Researcher: What surface does this minibinder cover on the reductase assembly protein from Thermoproteus?

The target sequence is: MLLQLSKQISFFRAVLYDFLSSVFIYPYRLSDFQELVASKLEAVEAARKALARIYDFKHLDALVDLAKKVDDYDDLTPIEVDLTRIDYAVPPFEGYLHTGYLDLSVEEAVKKFYAEYGAGFEKGFRDLRADHIAVELAFMSYLAFKEQEADDPFKYLEGESRFLTNHLLTWVPVFVRRALKQASTEYVRKALLFTREFLNQDRDIIEIIMSEDEDSQ

The starting binder is: MIKKSDKKEIAEIIKEVVKNEVRKKFEKFFELIESGKYVFKMGGIFKYSDKTSNELLKKIYKRWKEFYKKL

In silico complex, binder last:
């Protein structure tokens, strides 16, 4: 019962993970911010309104309001500088957060996970290592999207649980804590806070869905 | 650790949200796409589908409506 209901929320979960992925792709131009972030806000608004009784979206609400206020380069520049400083001070890669360097074995482990679920990179994608926060968040979006369209959603829901537990949640909370010490804009602060809170809440929701399906056997 | 009674209460909230809030918000969102006021975009790193975003949304909406008829 609850497993089939989870498909209905997973379209909107995929929207939120895709948005978070886009927030962590460094914008170099106003057109990049408009294409990667601003253009997604209507879908993000739909998702947060639909799921507001399941998730606490306090930080997402603030982030959306801040994103809407970015109209020109004077608005964008502080965000760009902030993200650049954080990228330098706390490189947002799973391998770095585990070992202090860009670890090839960690990158290979996540690539293997991506391949296990048939996730292929878009043609021409080159910009980030496979263990970058944006890529790992995009993989959650991919899994949630596949879940909502699959005849058997449990495979993808299990993949979401495993990836959250074994990858994202092993390093992103620490990344957020360290990045918050560097963050100088409310936009970046709210993005970091929302990311941490959403990952924790989504793990809990996924676990409830999976355990309710087992109990109904 | 979440208590078993809390899990059951949350599961009932999820069922209610899917029936009422998800239904309403997706209908409103789809109407916005149909009117041409918003172009839905998702992806950029992983390939999700061979279909265009609007064709993809139409298929999702159809499956969503069929689900709600049975609910």
């Amino acid at each position: 019962m609850l497993l089939q209901l989870s498909k209905q929320i997973s379209f909107f979960r995929a929207v939120l993970y895709d948005f978070l992925s886009s927030v962590f792709i460094y914008p170099y131009r106003l057109s990049d911010f408009q294409e990667l972030v601003a253009s997604k806000l209507e879908a993000v608004e739909a998702a947060r309104k639909a799921l507001a009784r399941i998730y606490d979206f306090k930080h997402l609400d603030a982030l959306v309001d801040l994103a809407k206020k970015v109209d020109d380069y004077d608005d964008l520049t502080p965000i760009e500088v902030d993200l650049t400083r954080i990228d330098y001070a706390v490189p947002p890669f799973e391998g770095y957060l585990h070992t202090g360097y860009l670890d090839l074995s960690v990158e290979e482990a996540v690539k293997k996970f991506y391949a296990e679920y048939g996730a292929g990179f878009e043609k021409g994608f080159r910009d980030l290592r496979a263990d970058h926060i944006a890529v790992e968040l995009a993989f959650m979006s991919y899994l949630a999207f596949k879940e909502q369209e699959a005849d058997d959603p449990f495979k993808y829901l299990e993949g979401e649980s495993r990836f959250l537990t074994n990858h994202l949640l092993t390093w992103v909370p620490v990344f957020v804590r360290r990045a918050l010490k560097q963050a100088s804009t409310e936009y970046v602060r709210k993005a970091l806070l929302f990311t941490r809170e959403f990952l924790n809440q989504d793990r809990d929701i996924i676990e409830i869905i999976m355990s309710e399906d087992e109990d109904s056997q | 650790m979440i208590k078993k009674s809390d899990k059951k209460e949350i599961a009932e909230i999820i069922k209610e949200v899917v029936k009422n809030e998800v239904r309403k918000k997706f209908e409103k969102f789809f109407e916005l796409i149909e009117s041409g006021k918003y172009v839905f975009k998702m992806g950029g790193i992983f390939k999700y589908s061979d279909k265009t975003s609007n064709e993809l949304l139409k298929k999702i909406y159809k499956r969503w409506k069929e689900f709600y008829k049975k609910l």

Modeller: It covers a mostly helical surface with aromatic, aliphatic and charged side chains, using two helices and the long loop between them. All structures and outcomes here come from computation rather than experiment.

Researcher: In the binder's loop, K47 rests against target E122 and makes a backbone hydrogen bond with target G120. How do you rate K47P?

Modeller: Very harmful, the predictions say. Proline only grazes target G120, probably because it lacks the backbone NH for that bond.

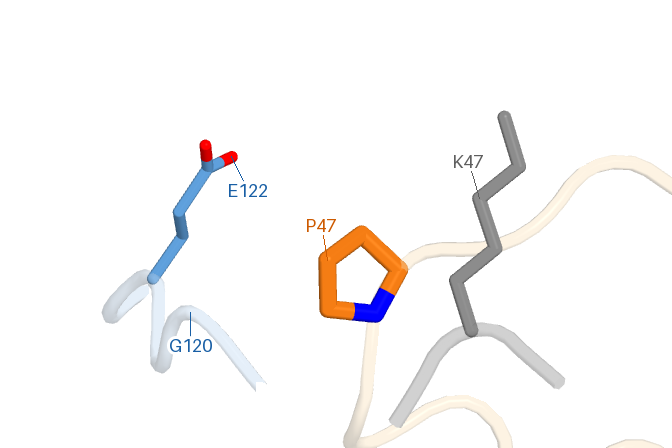
K47P beside target G120 and E122, with the old side chain gray, the new one orange and target residues blue. Dashes in these pictures mark polar contacts in a single prediction; the description keeps to bonds found in a majority of the models.

Researcher: Binder loop residue Y38 touches target S39 and E42, hydrogen-bonding to the former's backbone. With Y38F alone, would predicted binding stay the same?

Modeller: Yes, about the same. The ring still meets target E42, and binder K41 gains backbone bonds to target S39 and K40, perhaps compensating for the missing hydroxyl.

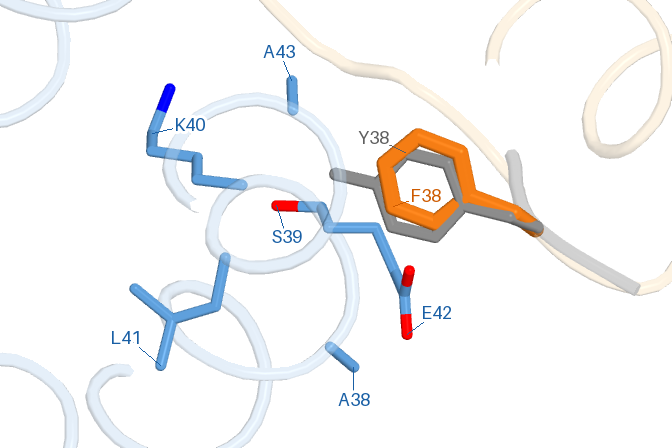
Y38F near target S39, K40 and E42.

Researcher: Y68, in the binder's second helix, just brushes target Q8. Would you expect Y68Q to loosen the hold?

Modeller: Yes, the predicted hold loosens. Glutamine makes no lasting contact, but so small a loss hardly explains the result.

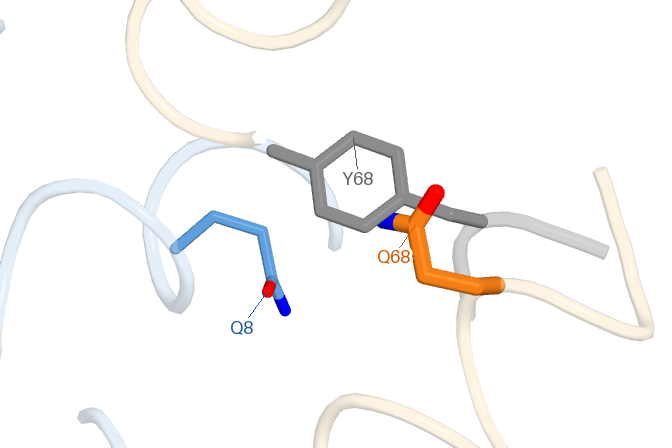
Y68Q near target Q8.

Researcher: Back to binder K47, against target G120 and E122. Weaker or stronger with K47R?

Modeller: Neither, as modelled. Arginine keeps both contacts and adds a hydrogen bond to target F121's backbone. Preserving the binder's backbone bond seems to be what matters.

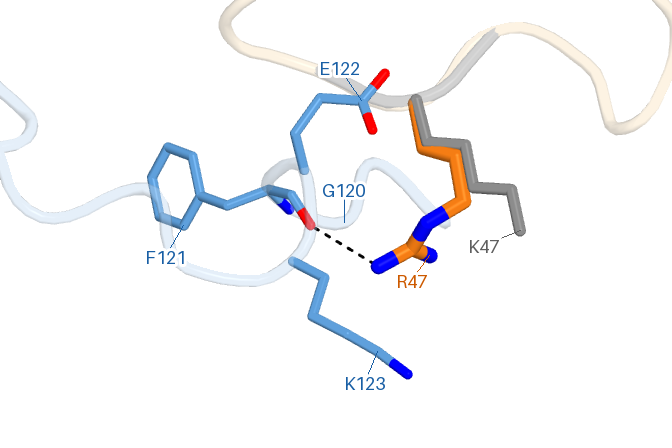
K47R beside target G120, F121 and E122.

Researcher: F26, in the binder's first helix, lies against target F11 and F12. Does the F26W variant bind less well than the incumbent, our best design so far?

Modeller: No, it is predicted to bind about as well. Tryptophan meets the same partners, so its larger ring apparently adds little.

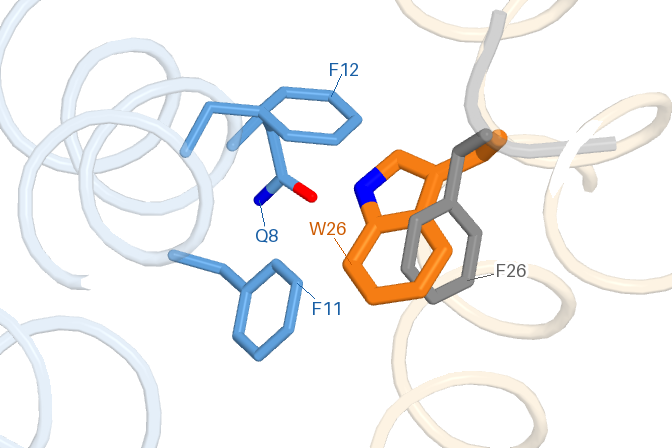
F26W beside target F11 and F12.

Researcher: Binder loop residue F40 sits against target F11, V15 and A43. How do you rate F40D?

Modeller: Harmful to predicted binding. Aspartate loses those contacts, plausibly because a short, charged group suits this nonpolar patch poorly.

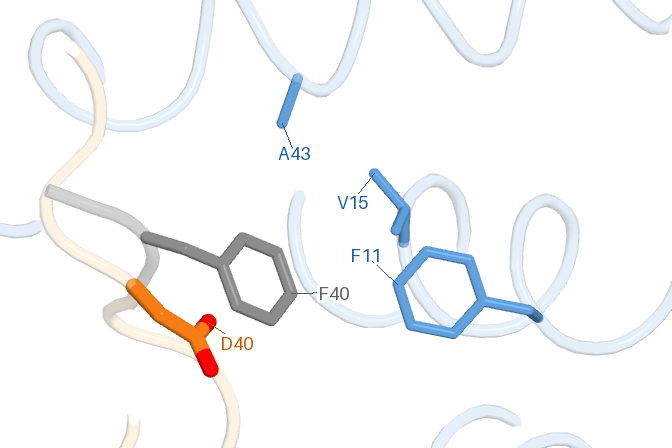
F40D near target F11, V15 and A43.

Researcher: If F40R instead replaced the ring on that patch, would binding stay the same?

Modeller: No, it is expected to decrease. Arginine finds no stable partner, and binder Y38 loses its contacts too. Since both charges fail, the position probably needs a hydrophobic side chain.

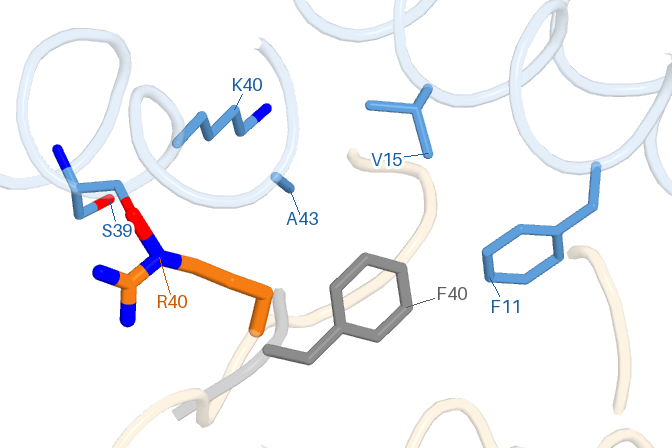
F40R near target F11, V15, S39 and A43.

Researcher: Binder loop residue Y48 touches target S141, Y142 and F145, with a hydrogen bond to the serine. Would you expect Y48F to loosen the hold?

Modeller: No, the predicted hold tightens, and this variant becomes the incumbent. The ring keeps its neighbours, the serine bond goes, and the backbone now bonds to target K146. The hydroxyl may cost more to bury than its bond repays.

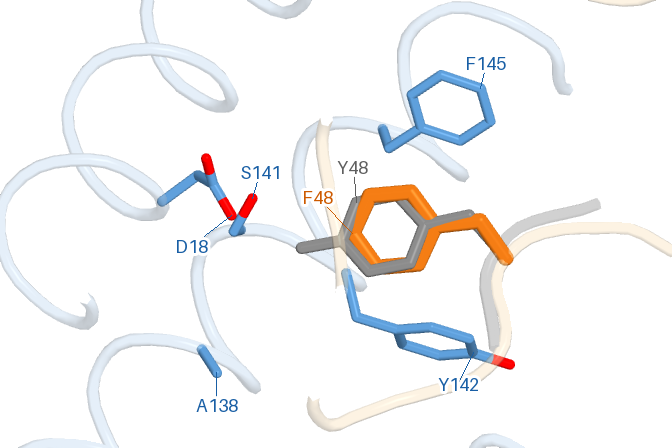
Y48F beside target S141, Y142 and F145.

Researcher: Binder Y38 now touches target E42 and A43 and bonds to the backbone of target S39 and A43. Weaker or stronger with Y38D?

Modeller: Weaker, by prediction. Those contacts vanish, as does binder F40's with target A43. Since phenylalanine is tolerated, the ring probably matters, and target E42 may repel aspartate.

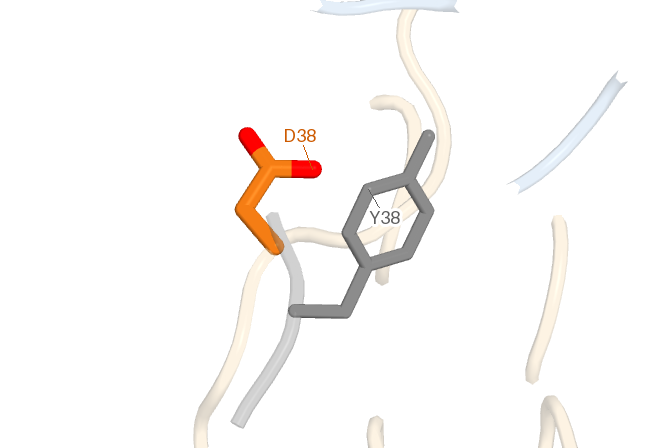
Y38D, with the old binder laid onto the new pose and no target residue close enough to draw.

Researcher: L56, in the binder's second helix, leans on target F145. Does the L56Q variant bind less well?

Modeller: Yes, far less well in the predictions. Glutamine loses that contact, and binder F26 comes off target F11 and F12. Leucine's nonpolar packing may help seat both helices.

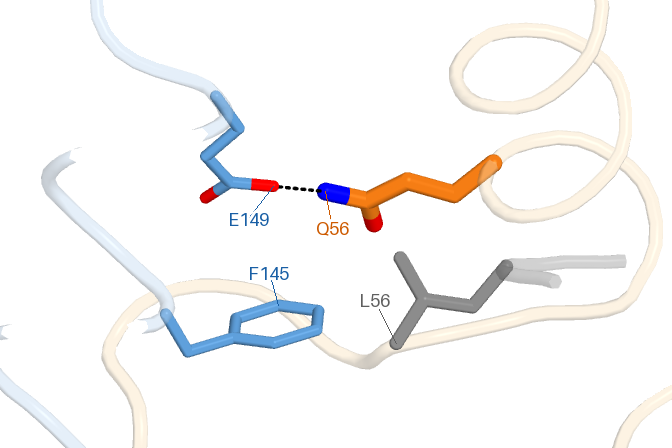
L56Q near target F145 and E149.

Researcher: Binder loop residue F46 nestles among target Y114, A119, F121, V135, A138, F139 and Y142. How do you rate F46Y?

Modeller: Very harmful, as computed. Tyrosine leaves the pocket and merely skims target F125, while binder I45 and K47 lose their backbone bonds to the target. The pocket likely cannot accommodate a hydroxyl.

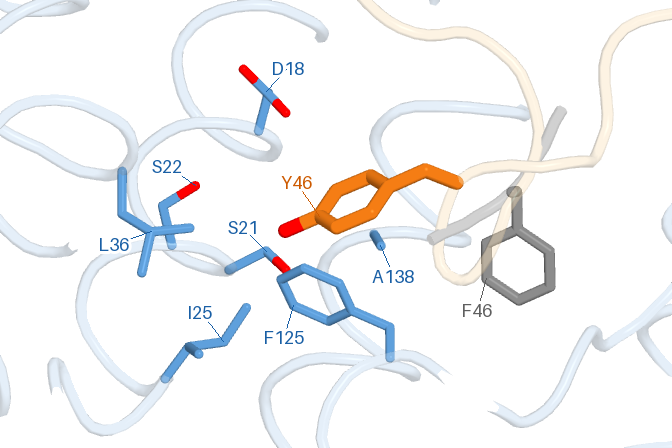
F46Y with target D18, I25, F125 and A138.

Researcher: W64, in the binder's second helix, rests on target Q8. With W64D as the only change, would binding stay the same?

Modeller: No, predicted binding decreases. Aspartate hardly reaches target Q8, and may also make the helix less stable.

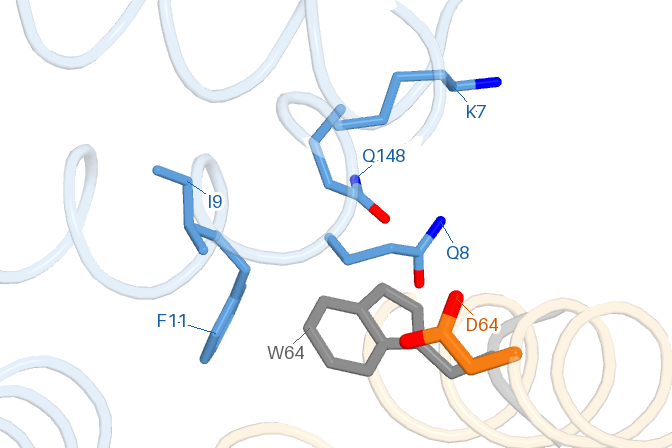
W64D near target Q8 and F11.

Researcher: K25, in the binder's first helix, touches target F12, K49 and A50. Would you expect K25E to loosen the hold?

Modeller: No, the modelled hold tightens, so K25E joins Y48F in the incumbent. Glutamate keeps the same neighbours, and binder E21 gains a salt bridge with target R53. A negative charge probably suits this basic patch better, although binder K28 now sits near the like-charged target K49.

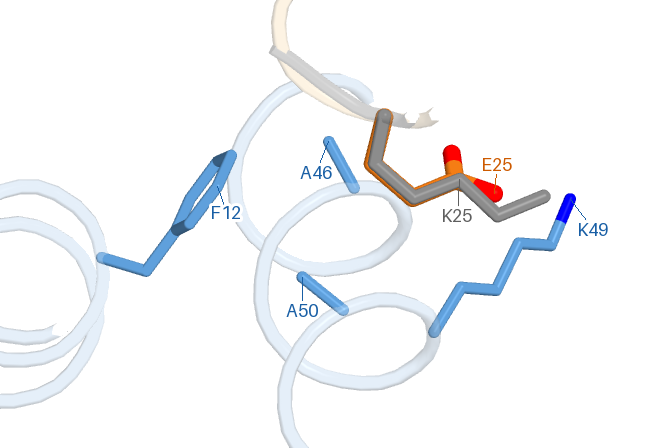
K25E beside target F12, K49 and A50.

Researcher: On the same helix, binder E16 forms a salt bridge with target R53. Weaker or stronger with E16D?

Modeller: Neither, by prediction. Aspartate keeps the bridge, suggesting that the shorter acid reaches far enough.

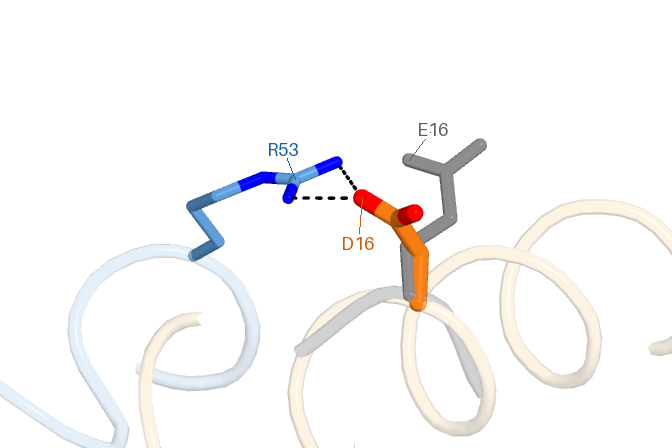
E16D beside target R53.

Researcher: Its neighbour, binder V17, contacts target R53 and I54. Does the V17I variant bind less well?

Modeller: No, about as well in the model. Isoleucine also reaches target L51, but valine apparently fills the space adequately.

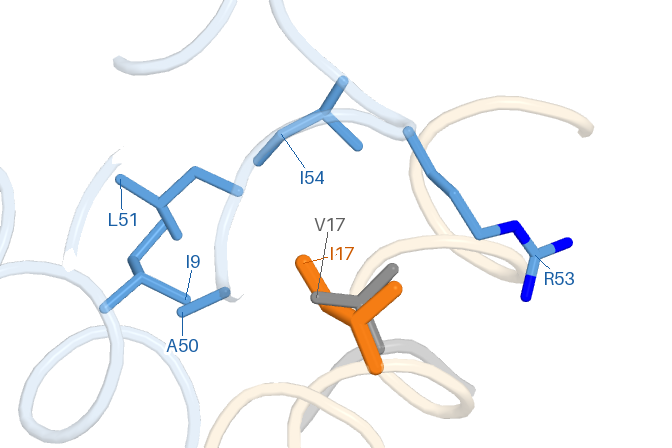
V17I among target L51, R53 and I54.

Researcher: K4, early in the binder's first helix, has no regular target partner. How do you rate K4L?

Modeller: Most likely neutral for predicted binding. Leucine finds no partner either, presumably because the position lies outside the interface.

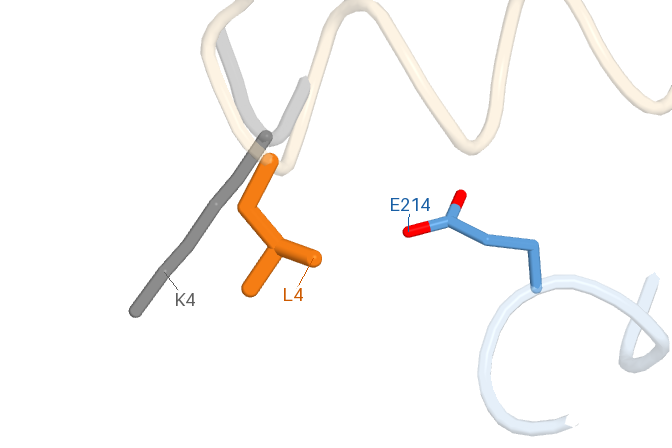
K4L with target E214.

Researcher: Binder loop residue K41 only brushes target D18 and K40. With K41L alone, would binding stay the same?

Modeller: No, it is predicted to decrease. Leucine meets target S21, S22, I25, L36 and F125, and its backbone bonds to target D18, but binder Y38 lets go of target S39. The rearrangement may cost more than the new contacts provide.

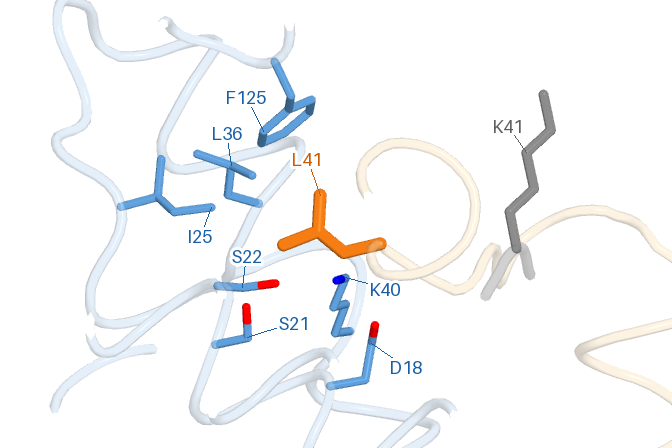
K41L near target D18, S21, I25 and F125, with the old binder laid onto the new pose.

Researcher: I14, in the binder's first helix, lies against target I54. Would you expect I14D to loosen the hold?

Modeller: Yes, the predicted hold loosens greatly. Aspartate loses that contact, and binder I2, I13 and K15 part from target D204, R53 and L5, respectively. A charge on this nonpolar face probably unseats that end of the helix.

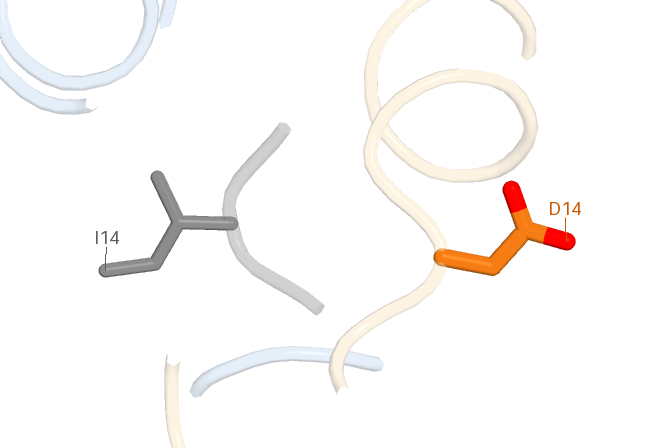
I14D, with the old binder laid onto the new pose and no target residue close enough to draw.

Researcher: Which design comes out best overall?

Modeller: The predictions favor the starting binder with Y48F and K25E: MIKKSDKKEIAEIIKEVVKNEVRKEFEKFFELIESGKYVFKMGGIFKFSDKTSNELLKKIYKRWKEFYKKL

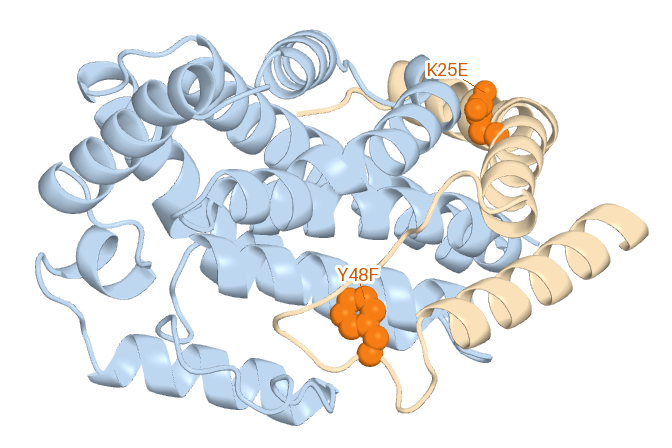
The final complex, with the target pale blue, the binder pale orange and the side chains from Y48F and K25E as orange spheres.

Researcher: What does this target want from a binder?

Modeller: The predictions favor hydrophobic anchors along the binder's loop: phenylalanine at 46 in the pocket lined by target F121 and F139, phenylalanine at 48 against target Y142 and F145, a nonpolar side chain such as phenylalanine at 40, and an aromatic ring at 38. Binder position 47 can be lysine or arginine, both of which keep the backbone bond to target G120.

On the binder's helices, they favor keeping I14 against target I54, L56 against target F145, and the aromatic W64 and Y68. Acidic side chains at binder positions 16, 21 and 25 appear to suit the patch around target K49 and R53, while binder positions 17 and 26 accept slightly larger relatives.

They argue against proline at binder position 47, a hydroxyl on the ring at 46 or 48, either charge at 40, aspartate at 14, 38 or 64, and glutamine at 56 or 68. Leucine at 41 is also disfavored, even though it touches more of the target.